# Substitutions in a minibinder against siroheme decarboxylase NirH

The target is the NirH subunit of siroheme decarboxylase from Paracoccus pantotrophus.

Target sequence: MTAPDDTDRRLIAATQAGLPLDEAPYARIAAELGLTETQVITRLSILHAQGVIRRIAIAPNHYALGMIANGMSVWDVDDAQAEALGERIGALDFVTHCYLRPRAPVWRYNLFAMLHGQSRAEVEQKRAQVRALLGAACRADDILYSTRILKKTGLRLKDG

Starting binder: EEEILEEETFNLTKPKKLLSEEDLNDFVDILVESAQYDKDLYDVDDKYDVEIEYELEEKEDGLYLYIYIIKRKKQ

In silico complex, binder last:
């Protein structure tokens, strides 16, 4: 647990090219490596805490498909709580990408979460839910909205 | 021969004001990396690859990041 073992090295290799396209990508990786999904997530969290990997994709959430308003929210979260709270944020069904990363000298945000909704007003409501979840652990936040144009939606994987 | 499947735009004017050039580039990398999961959702004929391209454009009113998911014929 203190240094990467062979299982950790296989896990890093399996996740560096992107996650599998299915409903439970960590479960699929776990099955390929002979681990439980919990073991996969736990090992990735330890590797991040040790500085072996720079980012954790806590939960790609395919169920956010069809929501066209995206905002990359950024959070200044107490370092001791950031990993546990990041896991809770990543489990929200309107979050597709959640990252923990080191702060920069004038950019204090260490937790990034891509939020989805049907409108910017809805995304702002979801941003408030994240802020409430973080509570006193959050010192500051901001959000960077995007505009998306889906030109060939029929080529995207269908909801079953 | 290429076909744009999806286009995403971020206005980076505020991050540009707050970040060094190096930290801004790292932020851009994170935004582009976040698009990898959307790229992987596209199901195309095996004659094609799906790729991400991006560009930064400095306009009069600020800095913009354009991210494209593109279908291209394999070579």
């Amino acid at each position: 647990m203190t240094a990467p073992d062979d299982t950790d090295r296989r896990l890093i290799a399996a996740t560096q090219a992107g996650l599998p396209l299915d409903e439970a990508p960590y479960a699929r990786i776990a099955a390929e490596l002979g681990l439980t999904e919990t073991q996969v997530i736990t090992r990735l969290s330890i590797l991040h805490a040790q500085g072996v990997i720079r980012r954790i994709a806590i939960a790609p959430n395919h169920y956010a498909l069809g929501m066209i308003a995206n905002g990359m929210s950024v959070w200044d979260v107490d370092d001791a709580q950031a990993e546990a709270l990041g896991e809770r944020i990543g489990a929200l069904d309107f979050v597709t990408h959640c990252y923990l990363r080191p702060r920069a000298p004038v950019w204090r945000y260490n937790l990034f979460a891509m939020l989805h909704g049907q409108s910017r007003a809805e995304v702002e409501q979801k941003r408030a839910q994240v802020r409430a979840l973080l509570g006193a652990a959050c010192r500051a936040d901001d959000i960077l909205y995007s505009t998306r144009i889906l030109k060939k939606t029929g080529l995207r994987l269908k909801d079953g | 021969e290429e076909e744009i499947l999806e286009e995403e735009t971020f206005n980076l004017t505020k991050p540009k004001k707050l970040l060094s050039e190096e930290d801004l580039n790292d932020f851009v990398d994170i935004l582009v990396e976040s698009a990898q999961y959307d790229k992987d959702l596209y199901d195309v004929d095996d004659k094609y690859d799906v790729e991400i391209e991006y560009e930064l454009e400095e306009k009069e009113d600020g800095l913009y990041l354009y991210i494209y998911i593109i279908k291209r014929k394999k070579q």

All structures and binding effects here are computed rather than measured, so they may be mistaken.

## Isoleucine 30 to tryptophan

Ile30, in the binder's second helix, has no consistent contact with the target. With tryptophan there, predicted binding is about the same, and the starting design remains the parent, meaning the best design so far.

The new ring lies against target Arg101 and Phe112, but the salt bridges from binder Asp26 to target Arg101 and from binder Glu7 to target Lys151 disappear. The gains and losses may cancel.

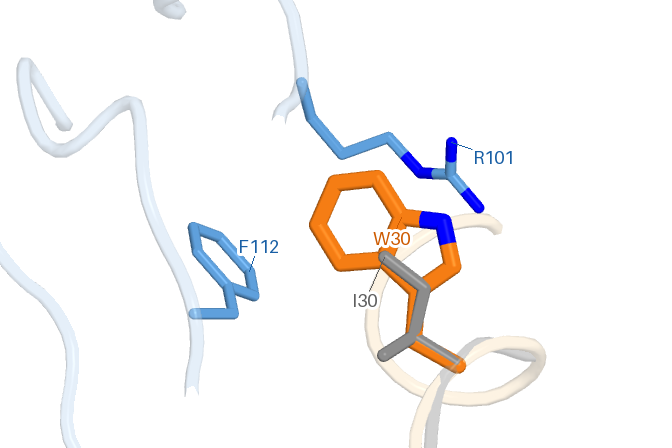
Isoleucine 30 to tryptophan, with the old side chain in gray overlaid on the new pose, the new one in orange, and target Arg101 and Phe112 in blue. Dashes in these pictures mark polar contacts in a single prediction; a bond that most other predictions lack is treated as absent in the text.

## Leucine 41 to phenylalanine

At the end of the same helix, binder Leu41 only grazes target Arg156. Phenylalanine is predicted to be harmless but no improvement, so it is not kept.

Phe41 meets a different patch, target Pro60, His62 and Tyr63. These added contacts bring no evident benefit.

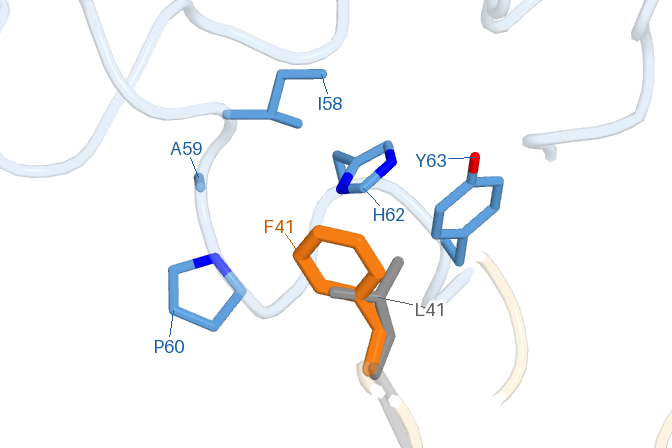
Leucine 41 to phenylalanine, overlaid in the new pose near target Pro60, His62 and Tyr63.

## Glutamate 8 to tyrosine

Glu8, in the binder's first strand, hydrogen bonds to target Asn70 and Ser146 and rests against Ser146 and Arg148. The tyrosine variant is predicted to bind more weakly and is dropped.

Tyr8 packs against target Arg148 and hydrogen bonds to it, but both original hydrogen bonds are gone. A carboxylate can accept bonds from two neighbours at once, and the bulky ring probably cannot reproduce that geometry.

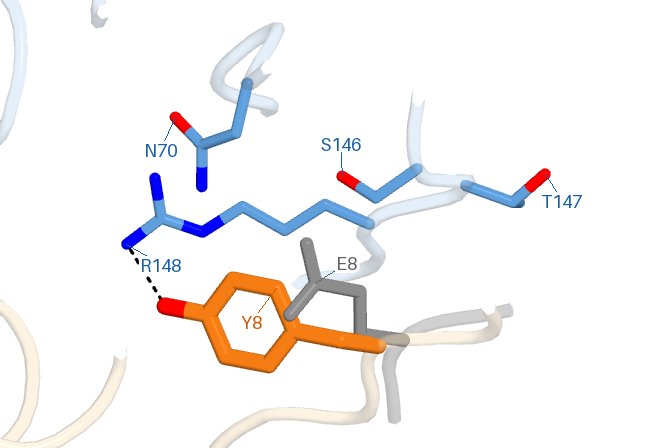
Glutamate 8 to tyrosine, with target Asn70, Ser146, Thr147 and Arg148.

## Leucine 5 to isoleucine

Binder Leu5 pairs its backbone with target Lys151 and Lys152 and also leans on Lys152. Isoleucine leaves the modelled interaction essentially unchanged, and the parent stays.

Ile5 touches target Lys152 and Leu155 but keeps only the backbone bond to Lys151. New backbone bonds from binder Leu41 and Asp43 to the target's tail may offset the loss.

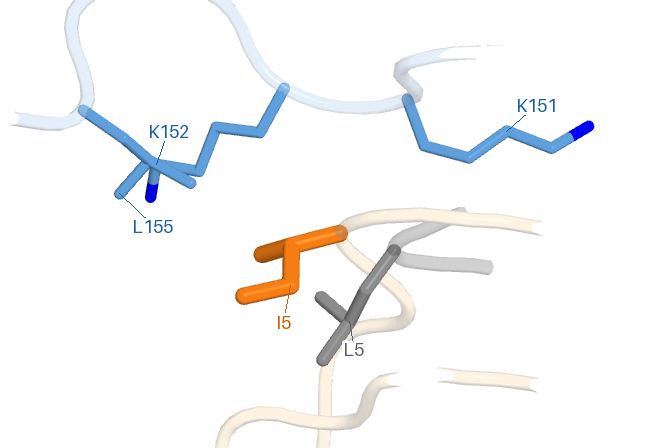
Leucine 5 to isoleucine, with target Lys151, Lys152 and Leu155.

## Aspartate 40 to tryptophan

Asp40, late in the binder's second helix, has no regular partner on the target. Replacing it with tryptophan makes little difference to predicted binding, so aspartate is retained.

Trp40 hydrogen bonds to target Ser45 and lies against Ser45, His48 and Ile56. The binder also shifts, and its Glu7 loses the salt bridge to target Lys151, so the variant may just exchange one arrangement for a comparable one.

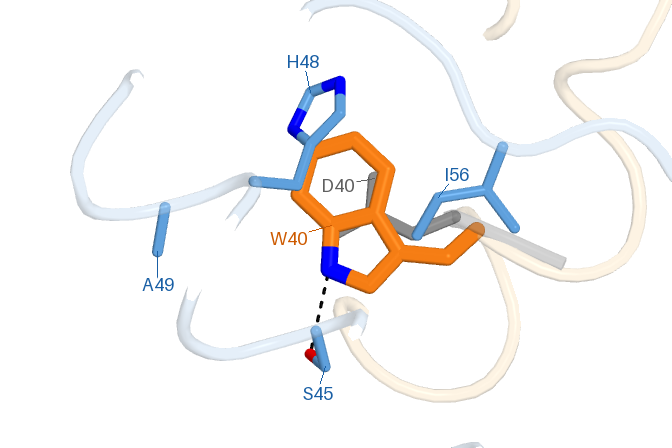
Aspartate 40 to tryptophan, overlaid in the new pose beside target Ser45, His48, Ala49 and Ile56.

## Isoleucine 30 to glycine

This substitution removes the side chain of binder Ile30, which makes no lasting target contact in the parent. The modelled interaction is about as strong as before, and glycine is not adopted.

Gly30 only brushes target Met72 and His97. The binder moves, losing backbone bonds to target Ile149 and Lys151 while gaining contacts with Thr147, Arg148 and Arg101. The result suggests that isoleucine contributes little in this parent.

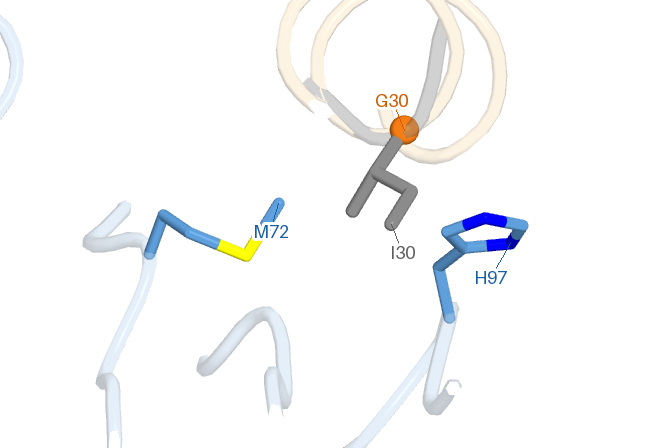
Isoleucine 30 to glycine, overlaid in the new pose near target Met72 and His97.

## Phenylalanine 10 to tryptophan

Phe10, in the binder's first strand, sits against target Leu144, Tyr145 and Ser146. With tryptophan, the modelled interaction gets much stronger, and this variant becomes the parent.

Trp10 keeps those partners and also reaches target Asn70, Gly71 and Met114. The larger indole ring probably fills space that phenylalanine leaves open, tying the binder's strand to several target strands at once.

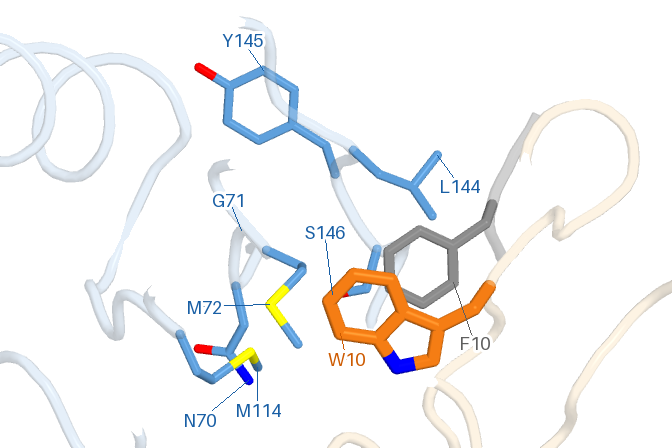
Phenylalanine 10 to tryptophan, with target Asn70, Gly71, Met72, Met114, Leu144, Tyr145 and Ser146.

## Tyrosine 37 to arginine

In the new parent, Tyr37 on the binder's second helix lies against target Thr96 and His116. Arginine is predicted to be harmful and is set aside.

Arg37 still touches both residues and adds a hydrogen bond to the backbone of target Leu65. A flexible, charged chain may cover this patch less well than a flat ring. Binder Leu5 also loses its backbone bond to target Lys152, which could contribute.

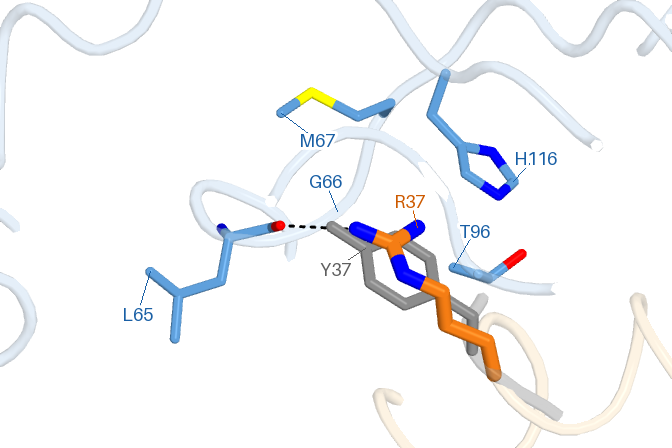
Tyrosine 37 to arginine, with target Leu65, Thr96 and His116.

## Isoleucine 30 to methionine

With Trp10 in place, binder Ile30 now contacts target Met72, His97 and Tyr99. The methionine variant is predicted to bind more tightly and takes over as parent.

Met30 keeps target Met72 and Tyr99, gives up His97, and extends to Arg101 and Phe112. Its unbranched, flexible chain plausibly follows this surface without disturbing its neighbours. Tryptophan also reaches Arg101 and Phe112, but with lost salt bridges and no predicted gain. Both tryptophan and glycine were tried before Trp10, however, so the comparison is imperfect.

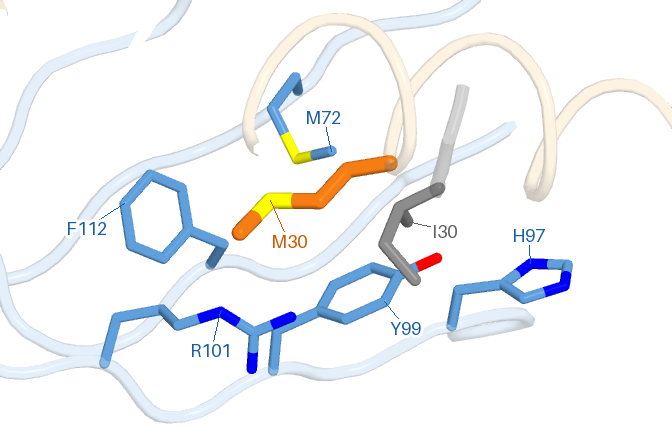
Isoleucine 30 to methionine, with target Met72, His97, Tyr99, Arg101 and Phe112.

## Glutamate 3 to aspartate

Near the start of the binder's first strand, Glu3 rests against target Lys152 and forms a salt bridge with it. Shortening it to aspartate is predicted to be neutral, and the parent keeps glutamate.

Asp3 loses the salt bridge and only skims target Thr153. That ion pair may be worth little, as is common near a chain end, or new contacts elsewhere may compensate.

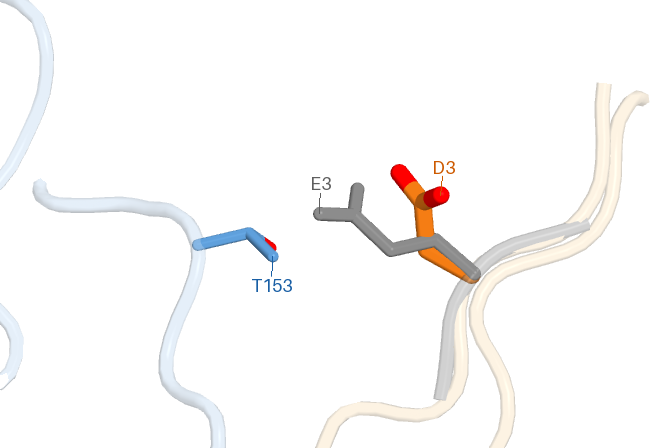
Glutamate 3 to aspartate, overlaid in the new pose beside target Thr153.

## Threonine 9 to isoleucine

Binder Thr9 pairs with target Thr147 backbone to backbone. Predicted binding hardly moves with isoleucine, which is not carried forward.

Ile9 makes the same bond. Both residues are beta-branched and suit a strand, which probably explains the tolerance at a position that interacts through its main chain.

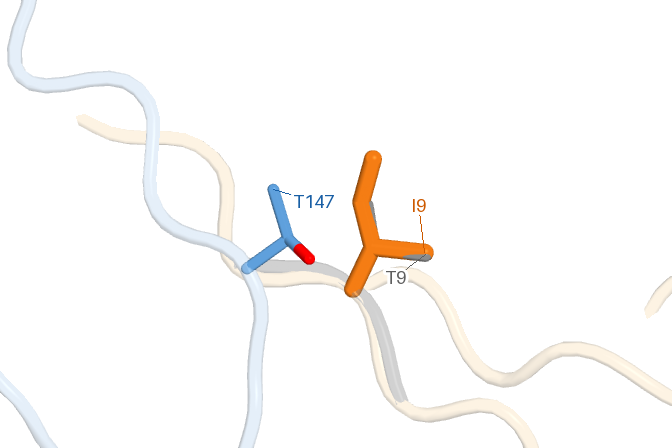
Threonine 9 to isoleucine, with target Thr147.

## Leucine 5 to isoleucine, alongside Trp10 and Met30

In the current parent, binder Leu5 still has backbone bonds to target Lys151 and Lys152 and packs against Lys152. This time the modelled interaction gets weaker with isoleucine, so leucine stays.

Ile5 again keeps only the bond to target Lys151, but now lies against Thr153 instead of Lys152. Salt bridges from binder Glu3 to target Lys152 and from binder Glu6 to target Arg156 also go. The Asp3 variant has similar losses without a predicted penalty, so the contacts do not fully explain this result. A substitution tolerated in one parent needs checking again in another.

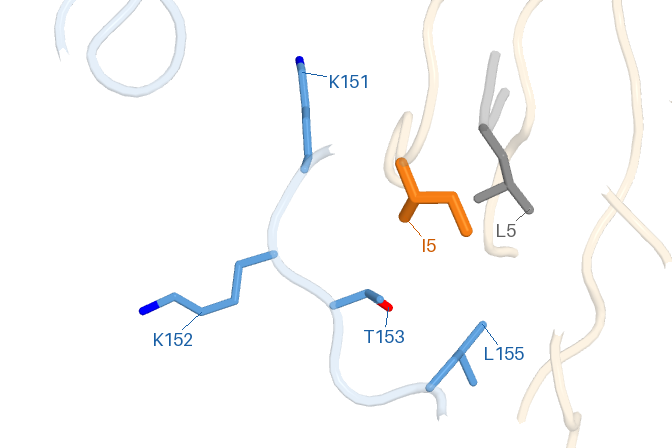
Leucine 5 to isoleucine, with target Lys151, Lys152, Thr153 and Leu155.

## Serine 34 to glutamate

Ser34, in the binder's second helix, touches target His97 and Met114. Glutamate is predicted to be slightly helpful and joins Trp10 and Met30 in the parent.

Glu34 hydrogen bonds to target Thr96, His97 and Tyr99 and packs against Tyr99 and Met114. Its greater reach seems to suit this polar cluster. The gain may be small because binder Glu33 loses its own bond to target Tyr99, and because taking water away from a carboxylate has a cost.

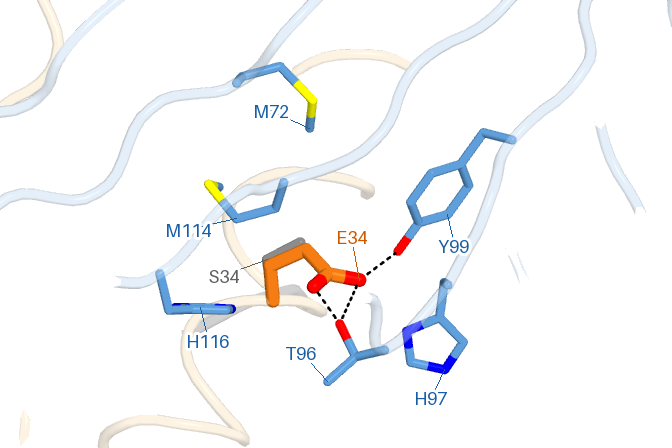
Serine 34 to glutamate, with target Thr96, His97, Tyr99 and Met114.

## Tyrosine 37 to threonine

Binder Tyr37 still covers target Thr96 and His116. With threonine in its place, the design is predicted to bind more weakly, and the parent is unchanged.

Thr37 scarcely reaches target Thr96 and His97 and no longer meets His116. Since long arginine and short threonine both fare worse, the shape of the tyrosine ring probably matters more than length alone.

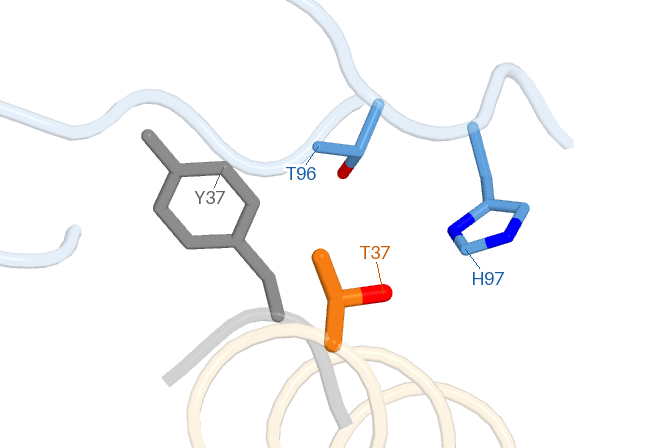
Tyrosine 37 to threonine, overlaid in the new pose near target Thr96 and His97.

## The final design and what the predictions favor

The best design combines phenylalanine 10 to tryptophan, isoleucine 30 to methionine and serine 34 to glutamate. It is predicted to bind far more tightly than the starting binder, and its interface is modelled with confidence.

Final binder: EEEILEEETWNLTKPKKLLSEEDLNDFVDMLVEEAQYDKDLYDVDDKYDVEIEYELEEKEDGLYLYIYIIKRKKQ

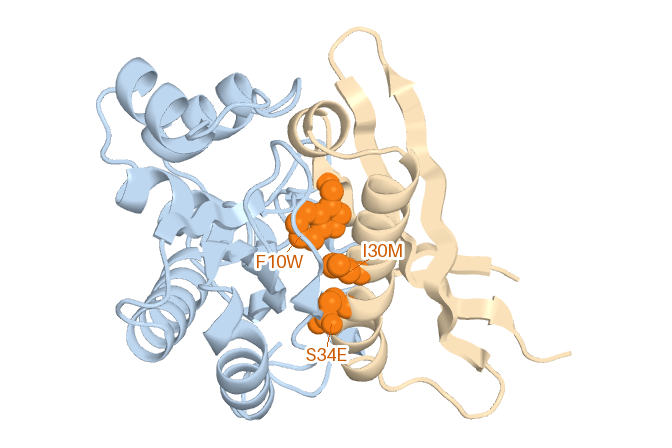
The whole final complex, with the target in pale blue, the binder in pale orange and the side chains that differ from the start as orange spheres.

The predictions favor a binder that pairs a strand with target Thr147, Ile149 and Lys151, through the backbones of binder residues 9, 7 and 5, and lays a helix across the neighbouring sheet. On the binder's strand, the clearest preference is for a large aromatic, tryptophan, at position 10, reaching target Asn70, Met114 and Leu144. Binder position 8 favors glutamate, which bonds to target Asn70 and Ser146, and leucine is the safer choice at position 5.

On the binder's helix, the models favor a flexible hydrophobic residue at 30, spanning target Met72 to Phe112, and tyrosine at 37, against target Thr96 and His116. More mildly, they favor a long hydrogen bond acceptor at binder position 34. Around this core, binder Glu6, Asp26 and Asp38 pair with target arginines, and binder Leu18 and Leu19 cover target Trp107, though no variant tests these positions.

The predictions argue against tyrosine at binder position 8, arginine or threonine at 37, and isoleucine at 5 once Trp10 and Met30 are present. The aromatics tried at 40 and 41 find new contacts without predicted benefit, so the models favor improving the fit at the center of the interface over adding bulk at its edge.